The target was a transcriptional regulatory protein from Actinomycetes.

Target sequence: MAESATPGRRRGTELEHAIYVATLDELAANGYGRLTMDGIATRAGTGKAALYRRWPGKQPLVLDALRYALPPLPEPNPEHSTRDNLAGALGAFNDVLSGRTLIPGIEFIVDMLHEPELRAMFAERIITPRLERIEAILRAGVHSGEFGPEIVHPLAARTGPALILQSFLLTGEPPSPREIDLIIDTVLHRTAM

Starting binder sequence: MEELIKEIEEFIKKYKETGELNIEKLKKFVKKYRKALSPDDKELLKSFDNFLAYSSKSDPLEYIIKLLNVLLFKFKKIVNK

Structure prediction before any mutation:
Amino acid sequence: MAESATPGRRRGTELEHAIYVATLDELAANGYGRLTMDGIATRAGTGKAALYRRWPGKQPLVLDALRYALPPLPEPNPEHSTRDNLAGALGAFNDVLSGRTLIPGIEFIVDMLHEPELRAMFAERIITPRLERIEAILRAGVHSGEFGPEIVHPLAARTGPALILQSFLLTGEPPSPREIDLIIDTVLHRTAM
Amino acid sequence: MEELIKEIEEFIKKYKETGELNIEKLKKFVKKYRKALSPDDKELLKSFDNFLAYSSKSDPLEYIIKLLNVLLFKFKKIVNK
Repeated sequence: MAESATPGRRRGTELEHAIYVATLDELAANGYGRLTMDGIATRAGTGKAALYRRWPGKQPLVLDALRYALPPLPEPNPEHSTRDNLAGALGAFNDVLSGRTLIPGIEFIVDMLHEPELRAMFAERIITPRLERIEAILRAGVHSGEFGPEIVHPLAARTGPALILQSFLLTGEPPSPREIDLIIDTVLHRTAM
Repeated sequence: MEELIKEIEEFIKKYKETGELNIEKLKKFVKKYRKALSPDDKELLKSFDNFLAYSSKSDPLEYIIKLLNVLLFKFKKIVNK
């Protein structure tokens, strides 16, 4: 069926965004396990048919809503230092965990652990591209001569995000500005010289 | 209330036409209406707070506009009740 290929329909995009907002609000109120297509449709002020035209179920809809909700990861600025670009990338991660974005916060991430297929798709489509961006930042720092090759290794891209997450688990708070500096120093191998 | 909607729509329209957004003027406007919100409107309060926390000159304008559209959507739902 090619009926969805009607050119020039701006209202479809606006309805799509309204559905994403409703999905995020339902996630925040009810969690993923209790989330239903009916509940999303009701909150969005639309019928279920509109949802099912685009999404066969809640999992693909939630993933699209999460992609909508995330701020874009900043492109590395070649005129900025490796440290500054890394701070930008880690700051973006910290904003999500702190609840400063449209993402419901860390509670949603924990709920996702009970849904292995959703977790795997989230890791592949959302987490991995962000880790690849961090790795690219580190490799650019090596290429420019700013740092040696030792800052690029199998765990390098994951170290910053892992330490930020652990800070939330240990204290219930994001890392302090001093802790962010120490995390960056750790990633860049600048802590013990 | 309808004044808030019209002002927000004008900011969005100007951004679409020019690619520019007067963030300082917009934040001042949003703060004014934030103070008038009921404490019982938790989802709306969160949306205002998210916008104010994220909307600085260093933040991506496209995401600031997205947050502004979320505010508009939620506020229109309350006005239509």

All structures and outcomes below were computed, and none was verified by measurement.

## Trial 1: E43R

The binder was changed by E43R, and the predicted result was enhanced binding. In helix 3, glutamate had paired with target R43 but sat near the like-charged D25. Arginine instead formed a salt bridge with D25, lay against target G99 and L102, and hydrogen-bonded to the L102 backbone. Turning repulsion into attraction probably helped. This variant became the reference.

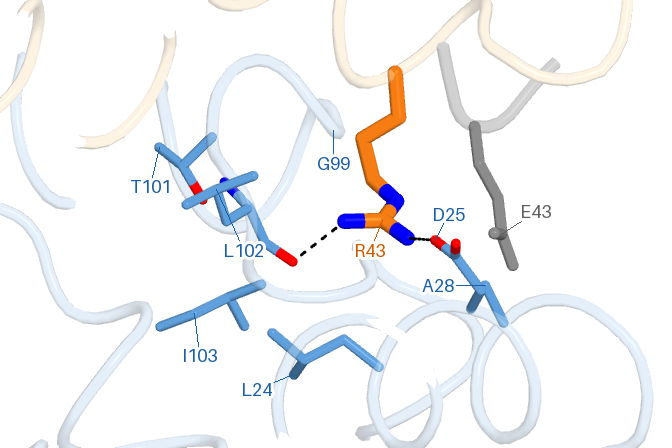
E43R (old side chain gray, new orange) is shown near target D25, G99 and L102 (blue). In every panel, a dashed line is a polar contact in that particular model; the text counts only contacts that most of the models share.

## Trial 2: R43Q+K66N

With R43Q+K66N engineered in, the binder was predicted to be a far looser partner. No reliable complex emerged. Both mutations replaced long, positive side chains with shorter, neutral ones, giving up the charge that paired with target D25 and, in helix 4, the lysine that reached target Y68 and L102.

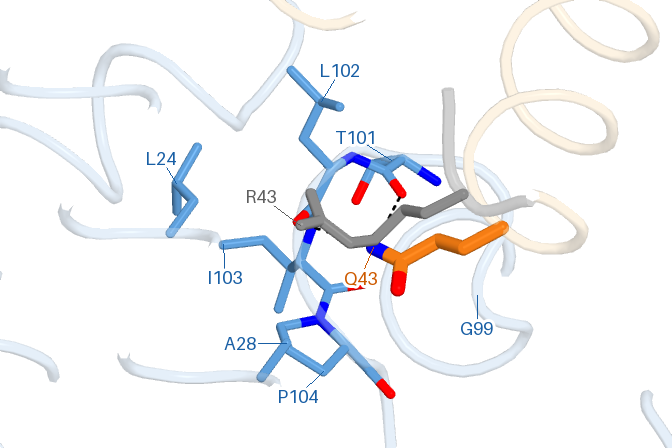
R43Q is shown near target G99, T101 and L102.

## Trial 3: R43A+K46E+K74Q

Owing to R43A+K46E+K74Q, the modelled complex weakened greatly and had no dependable arrangement. Binder R43 and K74 had both formed salt bridges with target D25, while K46 had touched target S98 and R100. Losing both bridges and placing an acid near R100 were plausible, inseparable causes.

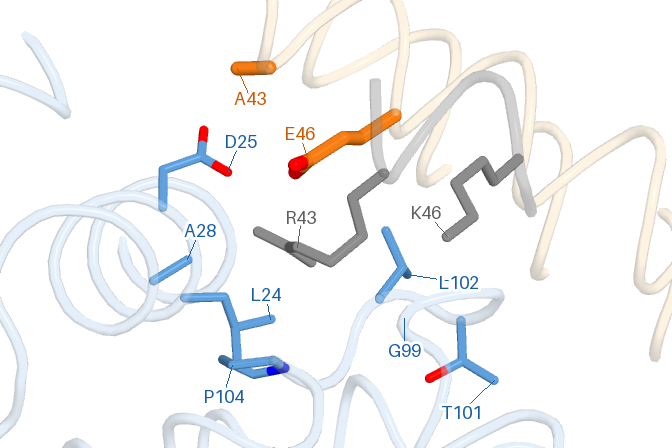
R43A+K46E is overlaid on the reference pose near target D25, G99 and T101.

## Trial 4: K77R

The conservative mutation K77R had no net effect on predicted binding. Lysine in helix 4 had hydrogen-bonded to the backbone of target R43. Arginine also reached that of A44, without evident benefit, so the reference kept lysine.

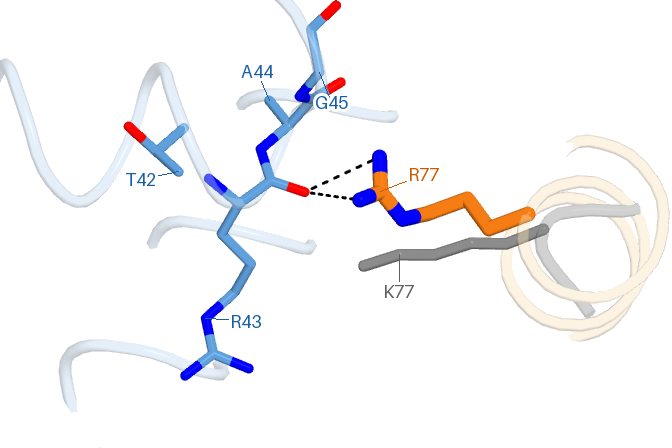
K77R is shown beside target R43 and A44.

## Trial 5: R43I+S47D+D59Y

Introducing R43I+S47D+D59Y gave a much looser predicted partner, which could not be reliably placed. Isoleucine could not reproduce arginine's polar bonds, and aspartate brought a charge where binder S47 had bonded to the backbone of target R100 and T101. Binder D59 had only grazed target P72.

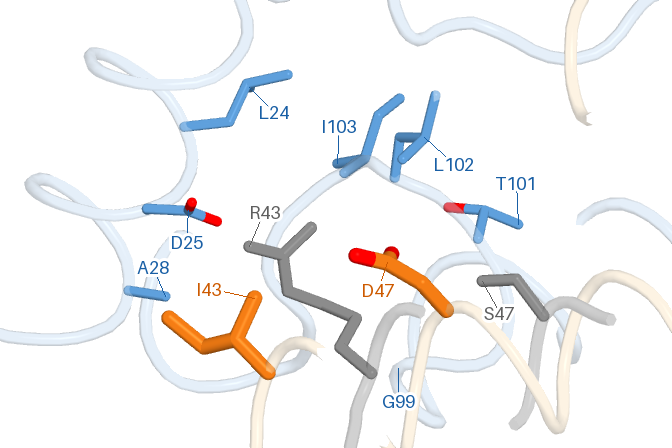
R43I+S47D is overlaid on the reference pose near target D25, T101 and L102.

## Trial 6: D59G+P60F

With D59G+P60F, the modelled complex strengthened. In the reference, binder P60 in helix 4 had no lasting target contact, whereas phenylalanine rested against target P72. Position 59 stayed marginal. Aromatic rings pair well with proline, which may explain the gain, although neither mutation was tested alone. Both were carried forward.

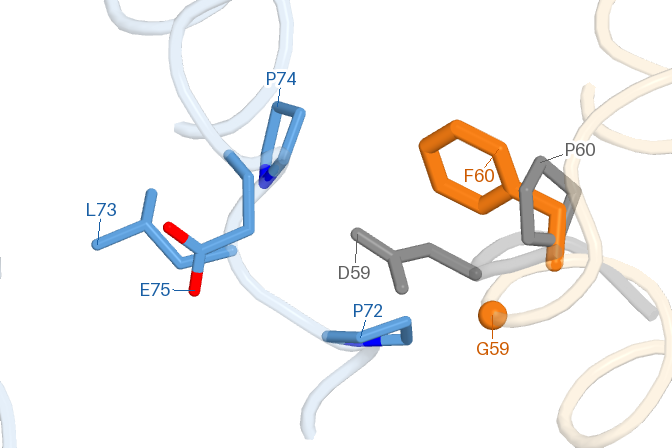
D59G+P60F is shown near target P72 and P74.

## Trial 7: S47V+N50T+K57Y

The binder received S47V+N50T+K57Y, and predicted binding was impaired. Valine touched target T101 and L102 but lacked serine's hydrogen bonds. Threonine still lay against target R100 but lost asparagine's bonds to it and D95. Loop position 57 stayed uninvolved. Binder F51, V70 and F73 also lost contacts, suggesting a poorer overall fit.

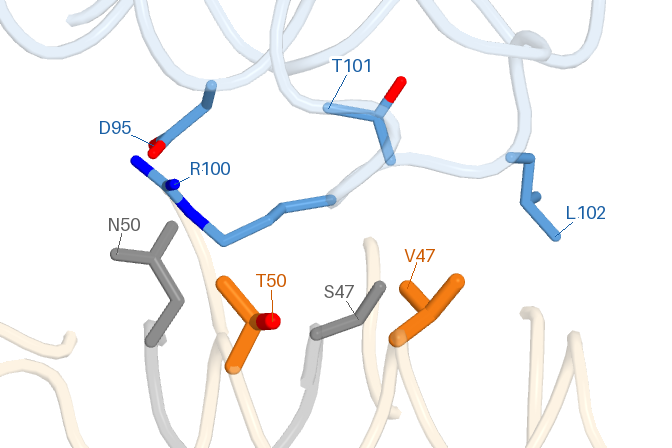
S47V+N50T is shown with target D95, R100, T101 and L102.

## Trial 8: N69Y+K74Y

With N69Y+K74Y built into helix 4, the target was predicted to find the binder a far looser partner. Previously uninvolved, position 69 now met target H17, and Y74 replaced lysine's salt bridge to target D25 with a hydrogen bond and packing. Binder R43 also lost its bridge to D25, and K66 left target L102. Leaving D25 without a positive partner may have contributed.

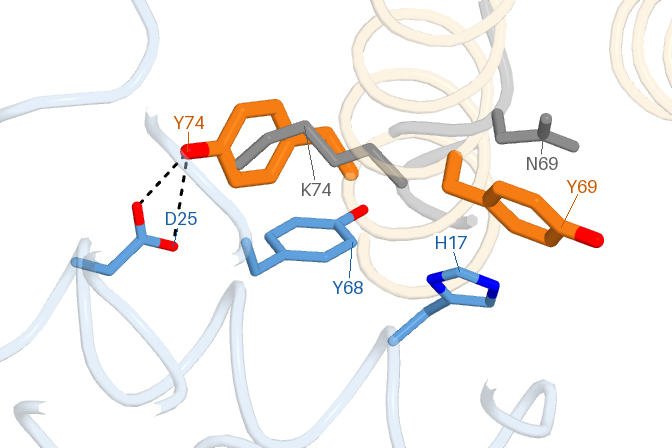
N69Y+K74Y is shown near target H17, D25 and Y68.

## Trial 9: S47R+L67F+K74L

Owing to S47R+L67F+K74L, the computed complex weakened sharply, with no trustworthy pose. Larger side chains at 47 and 67 may have crowded the target's R100–L102 loop, and leucine could not preserve the salt bridge from binder K74 to target D25.

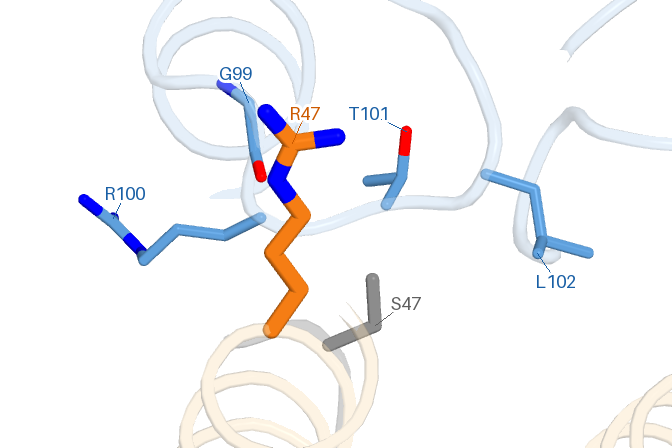
S47R is overlaid on the reference pose beside target G99 to L102.

## Trial 10: K16E+S47V+N69Y

After K16E+S47V+N69Y, predicted binding was enhanced. Valine traded serine's hydrogen bonds for packing against target R100 and T101. Y69 gained contacts with target E14 and H17, while E16 in helix 1 only brushed target T13. Binder R43 left target D25 and L102 and bonded to the backbone of G99 and T101.

Added packing probably helped. S47V and N69Y had each appeared in a weaker variant, so the accompanying mutations seemed to matter. All three entered the reference.

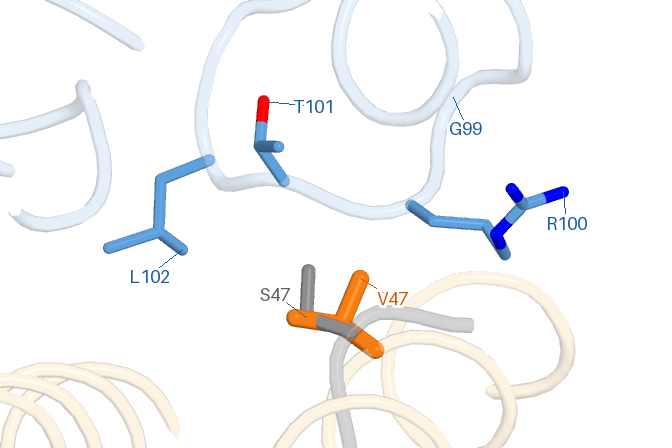
S47V is shown beside target R100 and T101.

## Trial 11: D40K+K57Y+K74Y

Adding D40K+K57Y+K74Y made the binder a tighter predicted partner. None of these positions had a persistent target contact in the reference. K40 in helix 3 now formed a salt bridge with target D25, while Y74 lay against target V21 and D25 and hydrogen-bonded to the latter. Y57 stayed uninvolved.

Unlike in trial 8, tyrosine at 74 displaced no salt bridge and arrived with a new positive partner for D25, which may explain the different outcome. All three were retained.

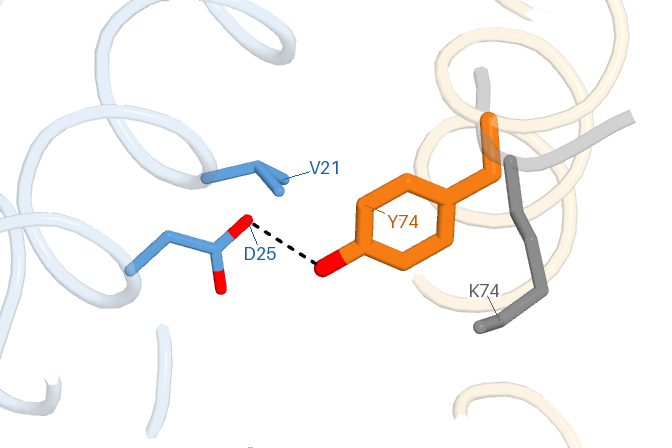
K74Y is shown with target V21 and D25.

## Trial 12: E20D

As a result of E20D, the modelled complex weakened. Neither residue at this binder loop position made lasting contact with the target, so the contacts did not explain the decline.

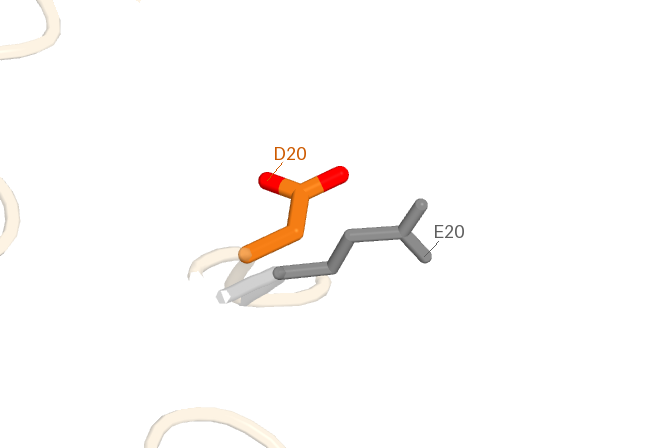
E20D is shown with no target residue close enough to be drawn.

## Trial 13: K66A+L67F+F73Y

Helix 4 was changed by K66A+L67F+F73Y, and predicted binding was severely impaired, leaving no credible complex. Alanine removed the side chain that had engaged target Y68. Phenylalanine added bulk where leucine had met target L102, and tyrosine brought a hydroxyl to the nonpolar patch of target A18, V21 and A44. Any of these could have been responsible.

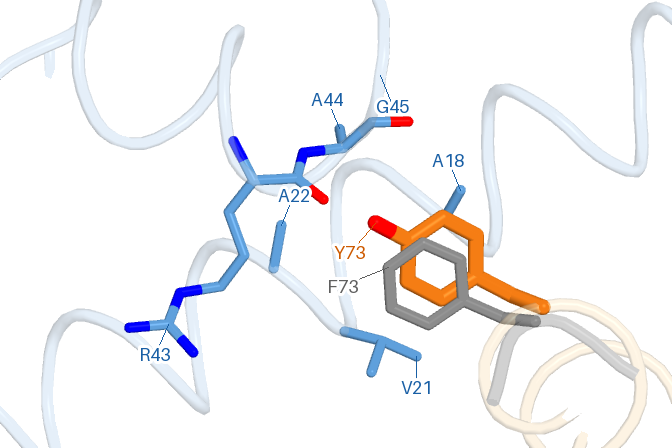
F73Y is overlaid on the reference pose near target A18, V21 and A44.

## Trial 14: F51L+G59P+K77Q

With F51L+G59P+K77Q, the target was expected to find the binder a looser partner. In helix 3, leucine lost phenylalanine's contacts with target P71 and T101. Position 59 remained peripheral, and Q77 kept the bond to the backbone of target R43, making the missing ring the likeliest cause.

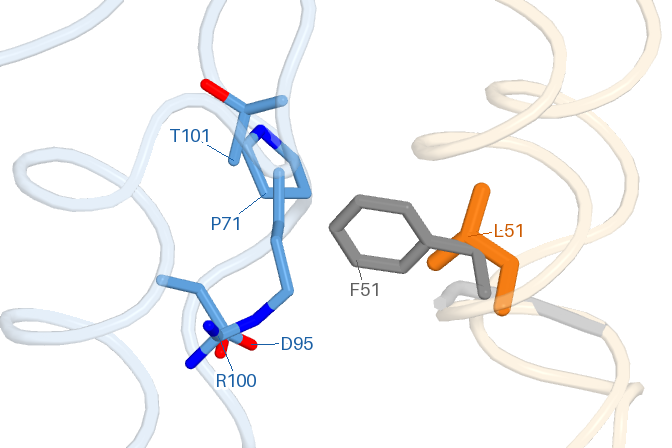
F51L is shown near target P71 and T101.

## Trial 15: K66M

Owing to K66M alone, the modelled complex weakened greatly. Methionine touched target Y68, A69 and L102 but could not make lysine's hydrogen bond to the Y68 backbone. The binder shifted, and its R43 regained target D25 while losing T101 and P104. Lysine's amino group therefore appeared to help position the binder, consistent with the results for variants containing K66N and K66A.

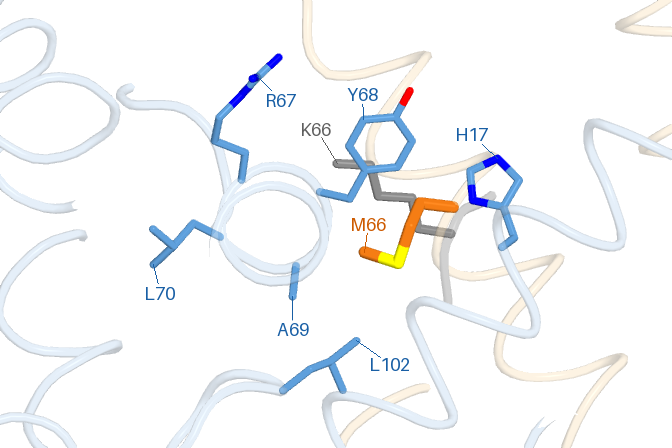
K66M is shown with target Y68, A69 and L102.

## Trial 16: F51N+Y57L+G59W

The mutations F51N+Y57L+G59W strongly impaired predicted binding. Asparagine only skimmed target P71 and R100, where phenylalanine had sat against P71 and T101. L57 stayed uninvolved. W59 reached target P74, but neighbouring binder F60 lost target P72, and N50 lost its bond to the R100 backbone. The new contact apparently could not offset these losses.

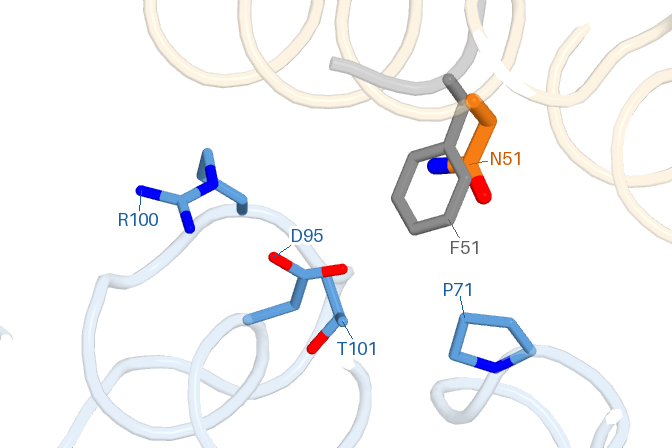
F51N is shown near target P71, R100 and T101.

## The resulting design

The best design came from trial 11 and carried K16E+D40K+E43R+S47V+K57Y+D59G+P60F+N69Y+K74Y. Its interface was modelled with confidence, and its predicted binding was far better than that of the starting binder.

Final binder sequence: MEELIKEIEEFIKKYEETGELNIEKLKKFVKKYRKALSPKDKRLLKVFDNFLAYSSYSGFLEYIIKLLYVLLFYFKKIVNK

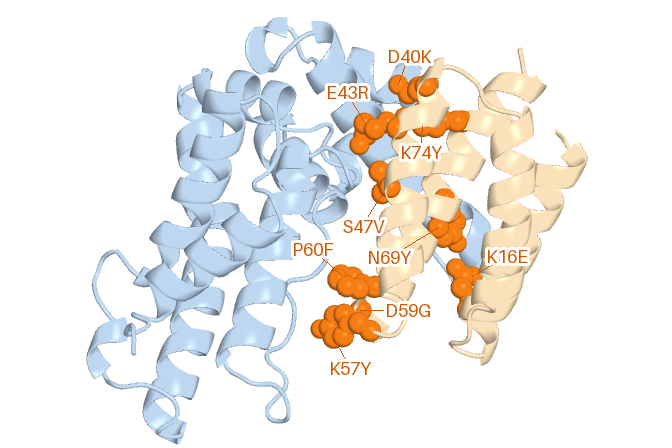
The final complex is shown with the target in pale blue, the binder in pale orange and the mutated side chains as orange spheres.

## What the predictions favored

In binder helix 3, the predictions favored positive side chains at 40, facing target D25, and at 43, which ended up bonding to the backbone of target G99 and T101. The same target loop was engaged by binder K46, a compact V47 and the hydrogen-bonding N50. An aromatic F51 covered target P71 and T101.

In helix 4, they favored rings against the target's prolines: F60 at P72 and the never-mutated Y63 along A69–P72 and L102. Lysine at 66, bonded to the backbone of target Y68, had the clearest single-mutation support among the original contacts. Nonpolar binder L67, V70 and F73 covered target L102, V21, A18 and A44. Binder Y69 met target E14 and H17, and Y74 met V21 and D25. Binder K76 paired with target E14, and either lysine or arginine served at 77.

The predictions argued against replacing binder K66 or R43, removing the ring at 51 and shortening E20. They also disfavored charge at 47, extra bulk at 67, and losing position 74's salt bridge without another positive partner for target D25, although these changes were seen only in combination with others.